# Designing a minibinder against a CdiI immunity protein domain

The target was a CdiI immunity protein domain-containing protein from a Verrucomicrobiota bacterium.

Target sequence: MAMEQRILERVSREFKDSDWDAVVQLLESYVGPESDRVRWDILQLSEGGVEKVRDYIKAAQTDYRDILYWAEYYKDDPMLRGRDPKKMVDEILAKWGKKNE

Starting binder: SPEEEKDDKEVIEAVVDILSIAKEKGISKEDGQKIANDAFDNYRELAEKLGLTGTQAKLFLLAIYNFIQAVKKL

Predicted starting complex, target first:
Amino acid sequence: MAMEQRILERVSREFKDSDWDAVVQLLESYVGPESDRVRWDILQLSEGGVEKVRDYIKAAQTDYRDILYWAEYYKDDPMLRGRDPKKMVDEILAKWGKKNE
Amino acid sequence: SPEEEKDDKEVIEAVVDILSIAKEKGISKEDGQKIANDAFDNYRELAEKLGLTGTQAKLFLLAIYNFIQAVKKL
Repeated sequence: MAMEQRILERVSREFKDSDWDAVVQLLESYVGPESDRVRWDILQLSEGGVEKVRDYIKAAQTDYRDILYWAEYYKDDPMLRGRDPKKMVDEILAKWGKKNE
Repeated sequence: SPEEEKDDKEVIEAVVDILSIAKEKGISKEDGQKIANDAFDNYRELAEKLGLTGTQAKLFLLAIYNFIQAVKKL
């Protein structure tokens, strides 16, 4: 069995019956490091939405560490959730750009 | 809060400084990404070895992640 049973059970609990085949196919399409950990984290982030699964699969294929950060650290930590990563990165790049003009 | 604003400024400045040092030393984008990815992958072990706990360890993780994201946009 290529995918852990706990992942399949979570799909059956959190998605509409009509979406199950599509979600499983999307999760199986991820070929990268820590595959079942990433698949579990994608389900956690997607909150029952198949289009979110599709978007997070694309993100995982680009850099799976984003999925781990969002699901395992950012989502459950009030200190990190109070800080918008995009806003901080934008400020870093602006300051660094001015410094190197 | 004032304390959180200070911590955020320190993280931002640290990442700016590291980016500037990497550029000055001619470290490639690919090498910088690999170093940061290794730090992310080993974050808990590194924080423990550095004696970082609680808020310090989380700020360390925040700095690593922001560095990774900044390098991606370069």

All structures and changes in binding were computed predictions, not measurements.

## Trial 1: E13D and L62F

In the starting binder, the first reference, E13 grazed target K95, while L62 lay against target R83 and M88. The substitutions were predicted to improve binding and were kept. D13 formed a salt bridge with K95, and F62 additionally reached target L80. Either charge pairing or the larger nonpolar surface could explain the gain.

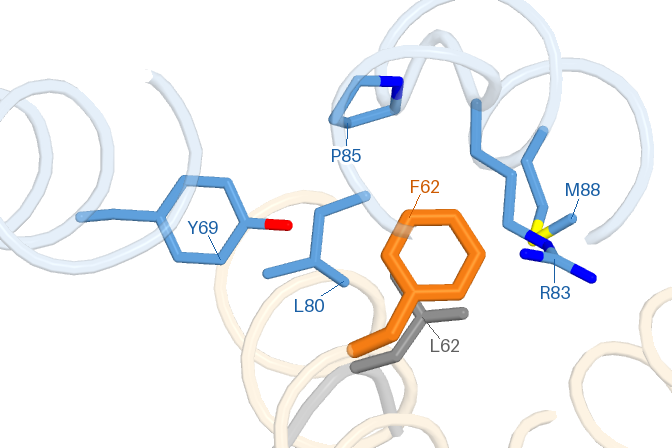
L62F beside target L80, R83 and M88, with the old side chain gray, the new one orange and target residues blue. These views use one predicted model apiece and draw its polar contacts as dashes; a bond that most other predictions lack is treated as absent in the text.

## Trial 2: S20D and I68R

Binder S20, on helix 1, hydrogen-bonded to target W96; I68, on helix 3, scarcely reached target D63. The predicted effect was positive, and both entered the reference. D20 retained the hydrogen bond, added another to target N100 and paired with target K99. R68 bridged to target D63 and D66. Both plausibly complemented the local charge.

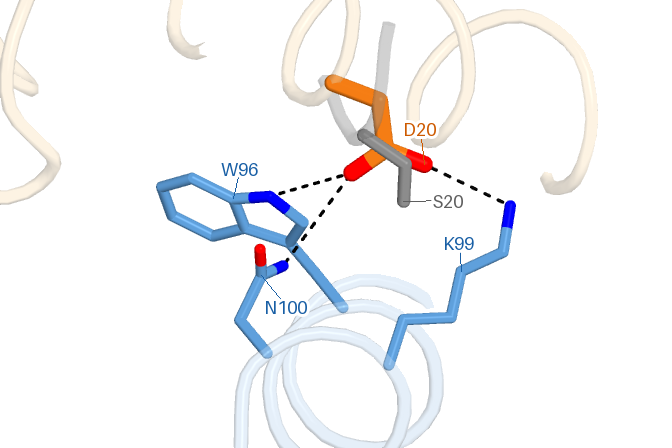
S20D beside target W96, K99 and N100.

## Trial 3: I12R, N66L and Q69K

Binder I12 touched target M88, E91 and I92, N66 met target P85 and V89, and Q69 hydrogen-bonded to target D66. This variant was superior by the score and became the reference. R12 added a salt bridge to E91, L66 extended its contacts to M88 and I92, and K69 paired with target D63 and D66. Leucine probably suited its nonpolar surroundings and lysine its acidic ones, although no contribution was isolated.

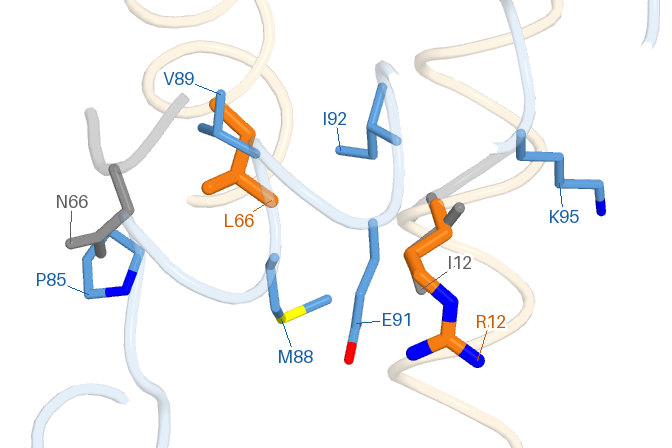
I12R and N66L among target P85, M88, V89, E91 and I92.

## Trial 4: D8E and F40V

Binder D8 paired with target R83 and touched M88; F40, on helix 2, rested against target R65, L68 and Y69. The substitutions were expected to hurt greatly and were discarded. E8 preserved the aspartate's contacts, but V40 made no steady ones, suggesting that losing the ring was costly.

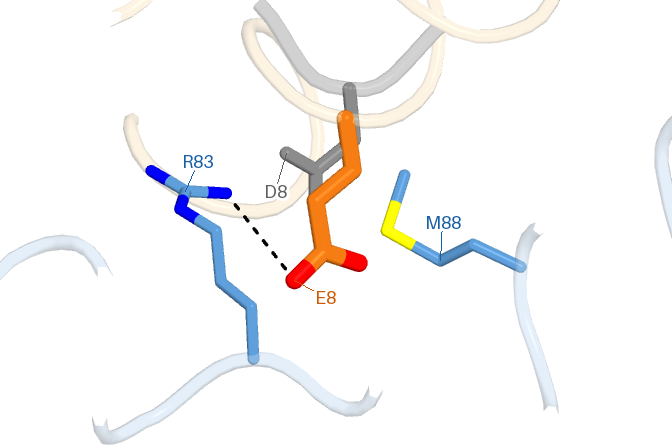
D8E beside target R83 and M88.

## Trial 5: F40L and K69E

In the reference, F40 covered target R65, L68 and Y69, and K69 bridged to target D63 and D66. The predicted effect was strongly negative, so neither substitution was kept. L40 lost steady contact, and E69 placed a negative charge near D66. Lost packing and repulsion may both have contributed.

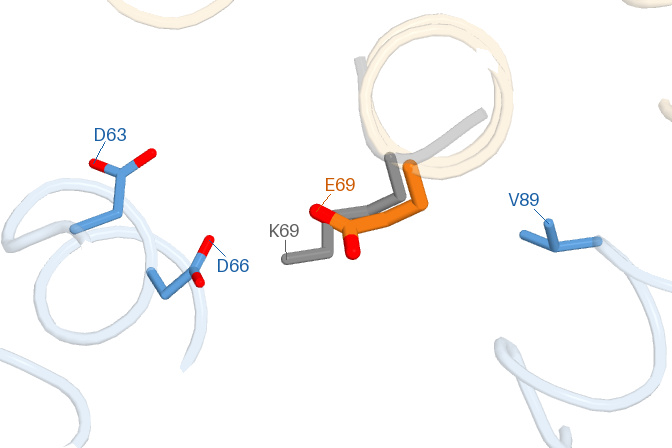
K69E near target D63, D66 and V89.

## Trial 6: D20Y and Y65W

Binder D20 engaged target W96 and K99, while Y65 hydrogen-bonded to target D66 and touched target Y69 and P85. The variant was far inferior by the score and was dropped. W65 kept those contacts, whereas Y20 merely leaned on K99. Losing the aspartate's hydrogen bond and salt bridge was a plausible cause, though tryptophan's bulk could also have mattered.

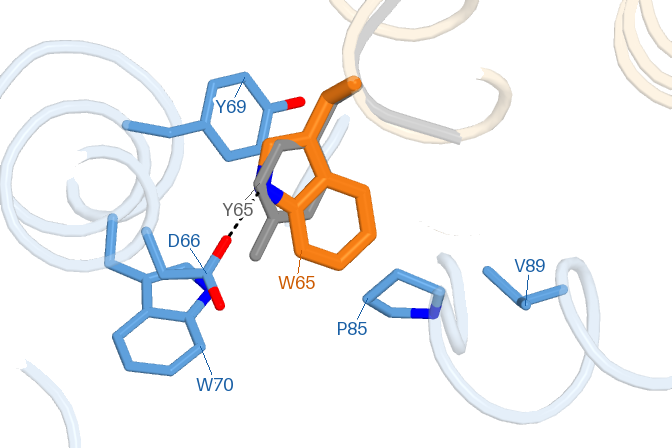
Y65W among target D66, Y69, W70 and P85.

## Trial 7: L61V and R68E

On binder helix 3, L61 touched target Y73, and R68 paired with target D63 and D66. These substitutions were predicted to impair binding severely and were rejected. V61 still reached Y73 and added target Y69, but E68 faced both aspartates with a like charge, making repulsion the likelier explanation.

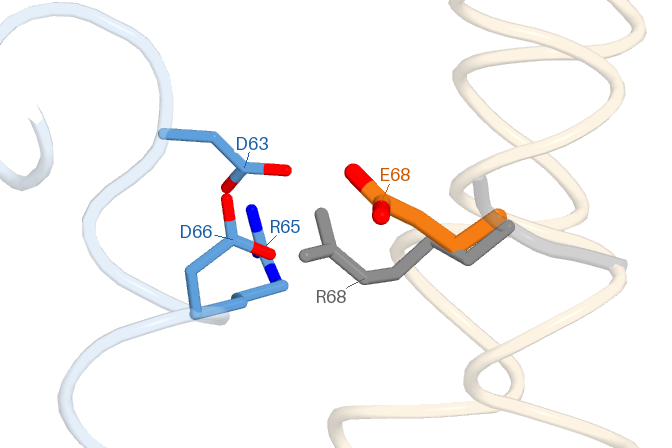
R68E beside target D63, R65 and D66.

## Trial 8: F62M, Y65K and A70S

Binder F62 contacted target L80, R83, P85 and M88; Y65 met target D66, Y69 and P85; A70 touched target L93. The predicted effect was strongly negative, and the reference stood. The variant could not be placed reliably, so no contacts explained the result. Removing two aromatic rings together may have undermined the interface.

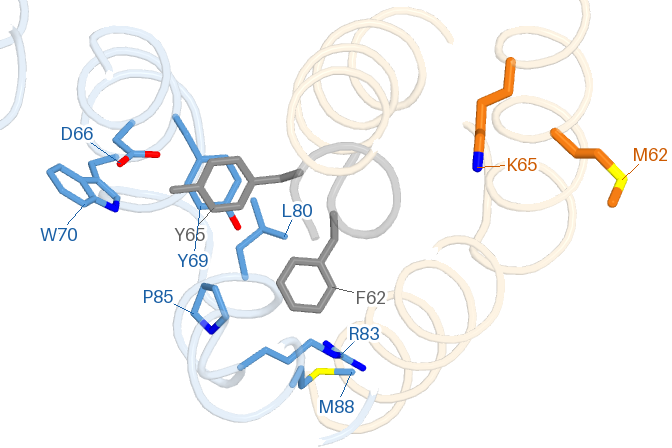
F62M and Y65K, overlaid on the reference pose, near target D66, Y69, L80 and M88.

## Trial 9: Y65W and A70L

Binder Y65 lay against target D66, Y69 and P85, and the small A70 against target L93. Enlarging both was expected to hurt considerably, and neither change survived. W65 gained target W70 and L70 gained target V89 and I92, but binder V16 lost target I92, K95 and W96. The added bulk may have wedged helix 1 away.

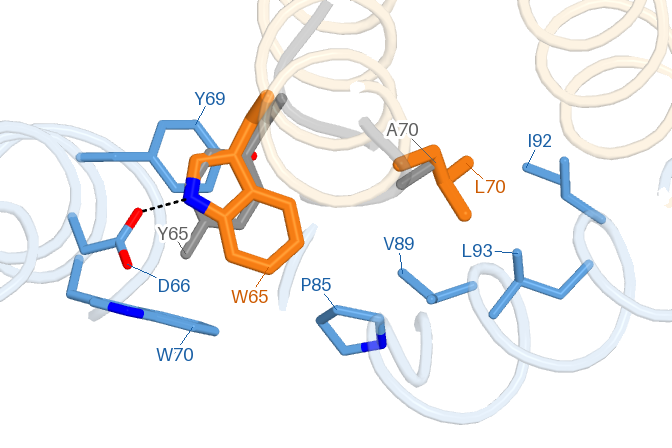
Y65W and A70L among target Y69, W70, V89, I92 and L93.

## Trial 10: F40A and L74F

Binder F40 met target R65, L68 and Y69, while the terminal L74 touched target L93 and W96. Inferior by the score, this variant was set aside. A40 only brushed R65, F74 kept just W96, and binder Y65 lost its hydrogen bond to target D66. Reduced packing at either substituted site could have been responsible.

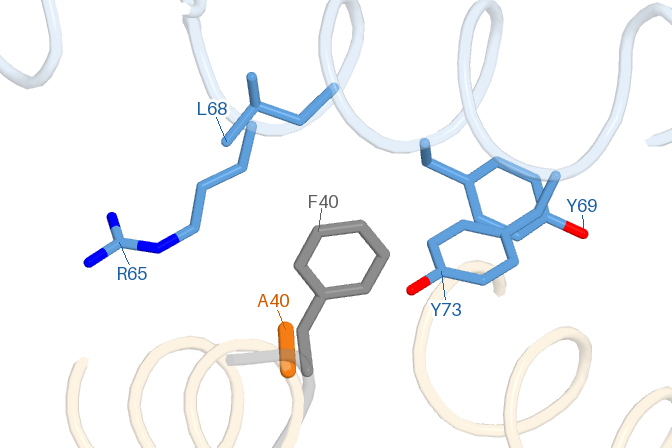
F40A near target R65, L68, Y69 and Y73.

## Trial 11: R12I and R68Q

Both binder arginines formed salt bridges, R12 with target E91 and R68 with target D63 and D66. Replacing them was predicted to impair binding, so both stayed. I12 kept its neighbours without the bridge, and Q68 offered only a hydrogen bond to D63. Lost charge pairing was the probable cost.

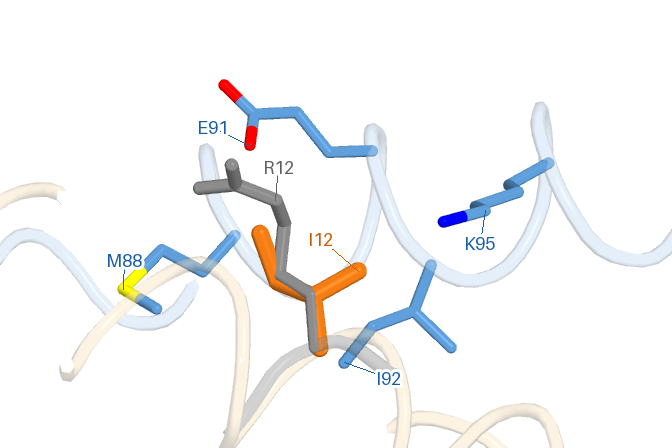
R12I beside target M88, E91 and I92.

## Trial 12: D17E, F40L and K69A

Binder D17 grazed target K99, F40 covered target R65, L68 and Y69, and K69 paired with target D63 and D66. The predicted effect was negative, leaving the reference unchanged. E17 made no steady contact, L40 retained only R65, and A69 lost the salt bridges. The last two losses seemed more consequential, since D17 had been peripheral.

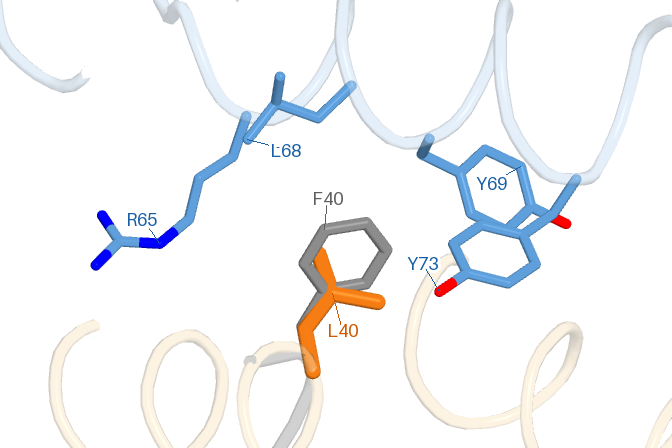
F40L near target R65, L68 and Y69.

## Trial 13: D41K and R68K

Binder D41 paired with target R65, and R68 with target D63 and D66. The substitutions were expected to hurt greatly and were discarded. Neither lysine contacted the target steadily, although K68 preserved the positive charge. Charge reversal opposite R65 may have shifted the binder, or lysine may have lacked arginine's reach and hydrogen-bonding geometry.

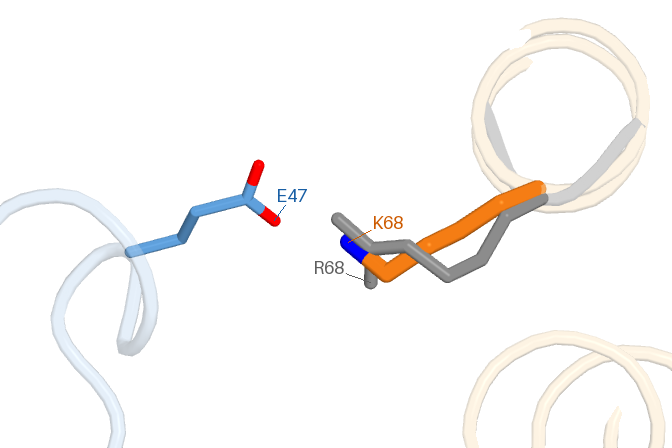
R68K with target E47, showing the reference binder overlaid on the variant's pose.

## Trial 14: D8F, R12I and V16I

Along binder helix 1, D8 paired with target R83, R12 with target E91, and V16 touched target I92, K95 and W96. Predicted binding was essentially unchanged, and the reference was retained. Both salt bridges disappeared and I16 lost I92, but F8 spread onto target M79 and L80. New nonpolar contact may have offset the losses, or these bridges contributed little.

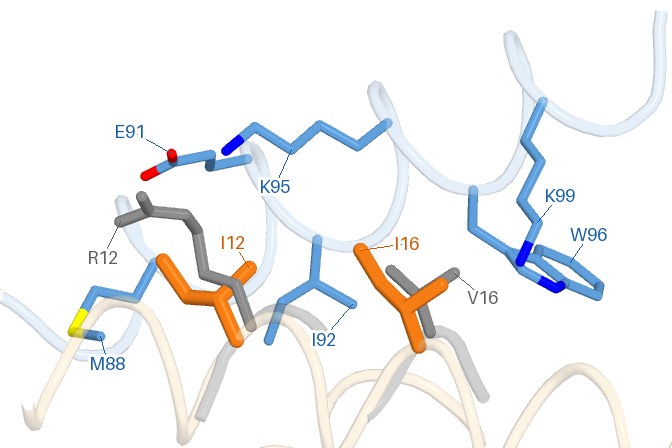
R12I and V16I along target M88, E91, I92, K95 and W96.

## Trial 15: D8G and F40I

Binder D8 contacted target R83 and M88, and F40 lay on target R65, L68 and Y69. By the score the variant was far inferior, and it was rejected. G8 hardly reached its neighbours, and I40 lost steady contact. Besides the missing ring, glycine may have destabilized helix 1.

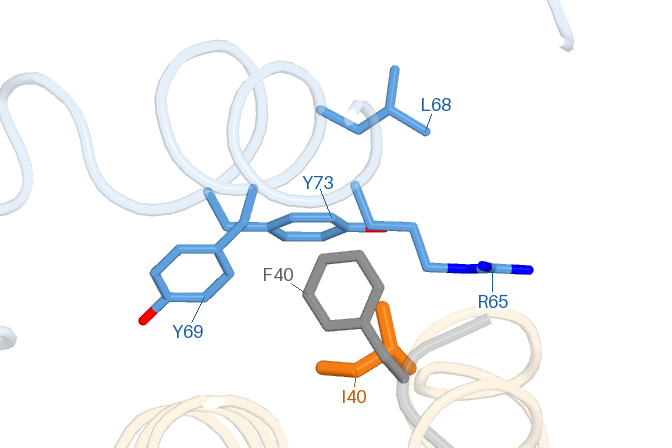
F40I near target R65, L68 and Y69.

## Trial 16: D20L and K58Q

Binder D20 hydrogen-bonded to target W96 and paired with K99; K58 paired with target D77 and touched M79. This combination was predicted to impair binding and was dropped. L20 rested against W96 and K99, while Q58 only skimmed D77. Nonpolar contact apparently did not make up for the lost polar interactions.

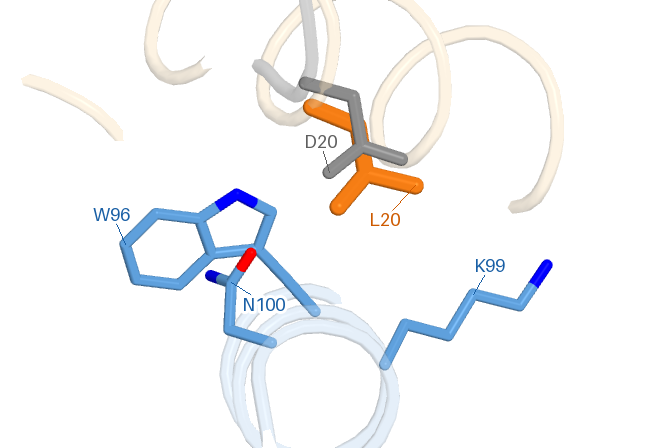
D20L beside target W96, K99 and N100.

## Trial 17: D8Y and F40I

Binder D8 bridged to target R83, and F40 contacted target R65, L68 and Y69. The predicted effect was strongly negative, so neither substitution was adopted. Y8 traded its salt bridge for a hydrogen bond to target E91, which lost its pairing with binder R12. I40 held only R65, again suggesting that aliphatic residues replaced the ring poorly.

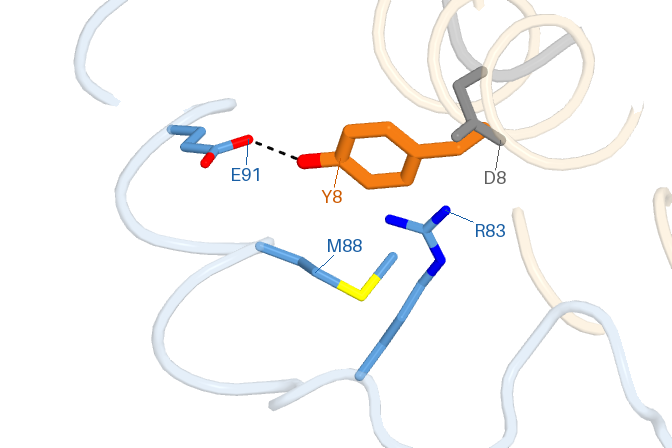
D8Y among target R83, M88 and E91.

## Trial 18: R12I, A22F and N37D

Binder R12 paired with target E91, A22 had no steady target contact, and N37 touched target R65. The predicted effect was about neutral, and the reference remained. D37 gained a salt bridge to R65, perhaps balancing those lost at position 12 and between binder K69 and target D63. F22 stayed off the interface.

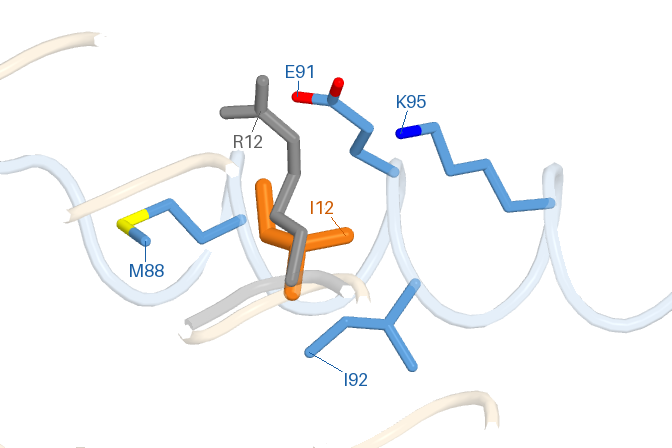
R12I near target M88, E91, I92 and K95.

## What the predictions favor

The best design came from trial 3 and carried I12R, E13D, S20D, L62F, N66L, I68R and Q69K. It was far superior to the start by the score, with a confidently predicted interface.

Final binder: SPEEEKDDKEVRDAVVDILDIAKEKGISKEDGQKIANDAFDNYRELAEKLGLTGTQAKLFLFAIYLFRKAVKKL

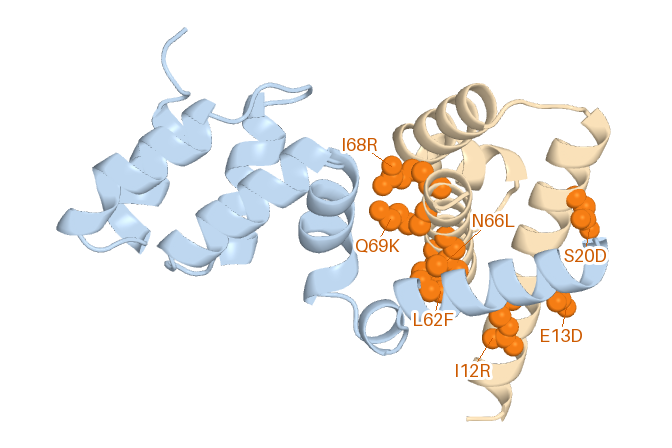
The final complex, with the target pale blue, the binder pale orange and substituted side chains as orange spheres.

The predictions favor aromatic and nonpolar packing: binder F40 against target R65, L68 and Y69, and binder F62, Y65 and L66 around target P85. They also favor complementary charges: binder R68 and K69 facing target D63 and D66, binder D41 facing target R65, and binder D20 facing target W96 and K99. Position 12 appears more tolerant, accepting isoleucine in two neutral combinations. Because substitutions always came together, these assignments are inferences.

The predictions disfavor replacing binder F40 with aliphatic residues, placing acids at 68 or 69, removing the acid at 20 or 41, and enlarging positions 65 and 70 together.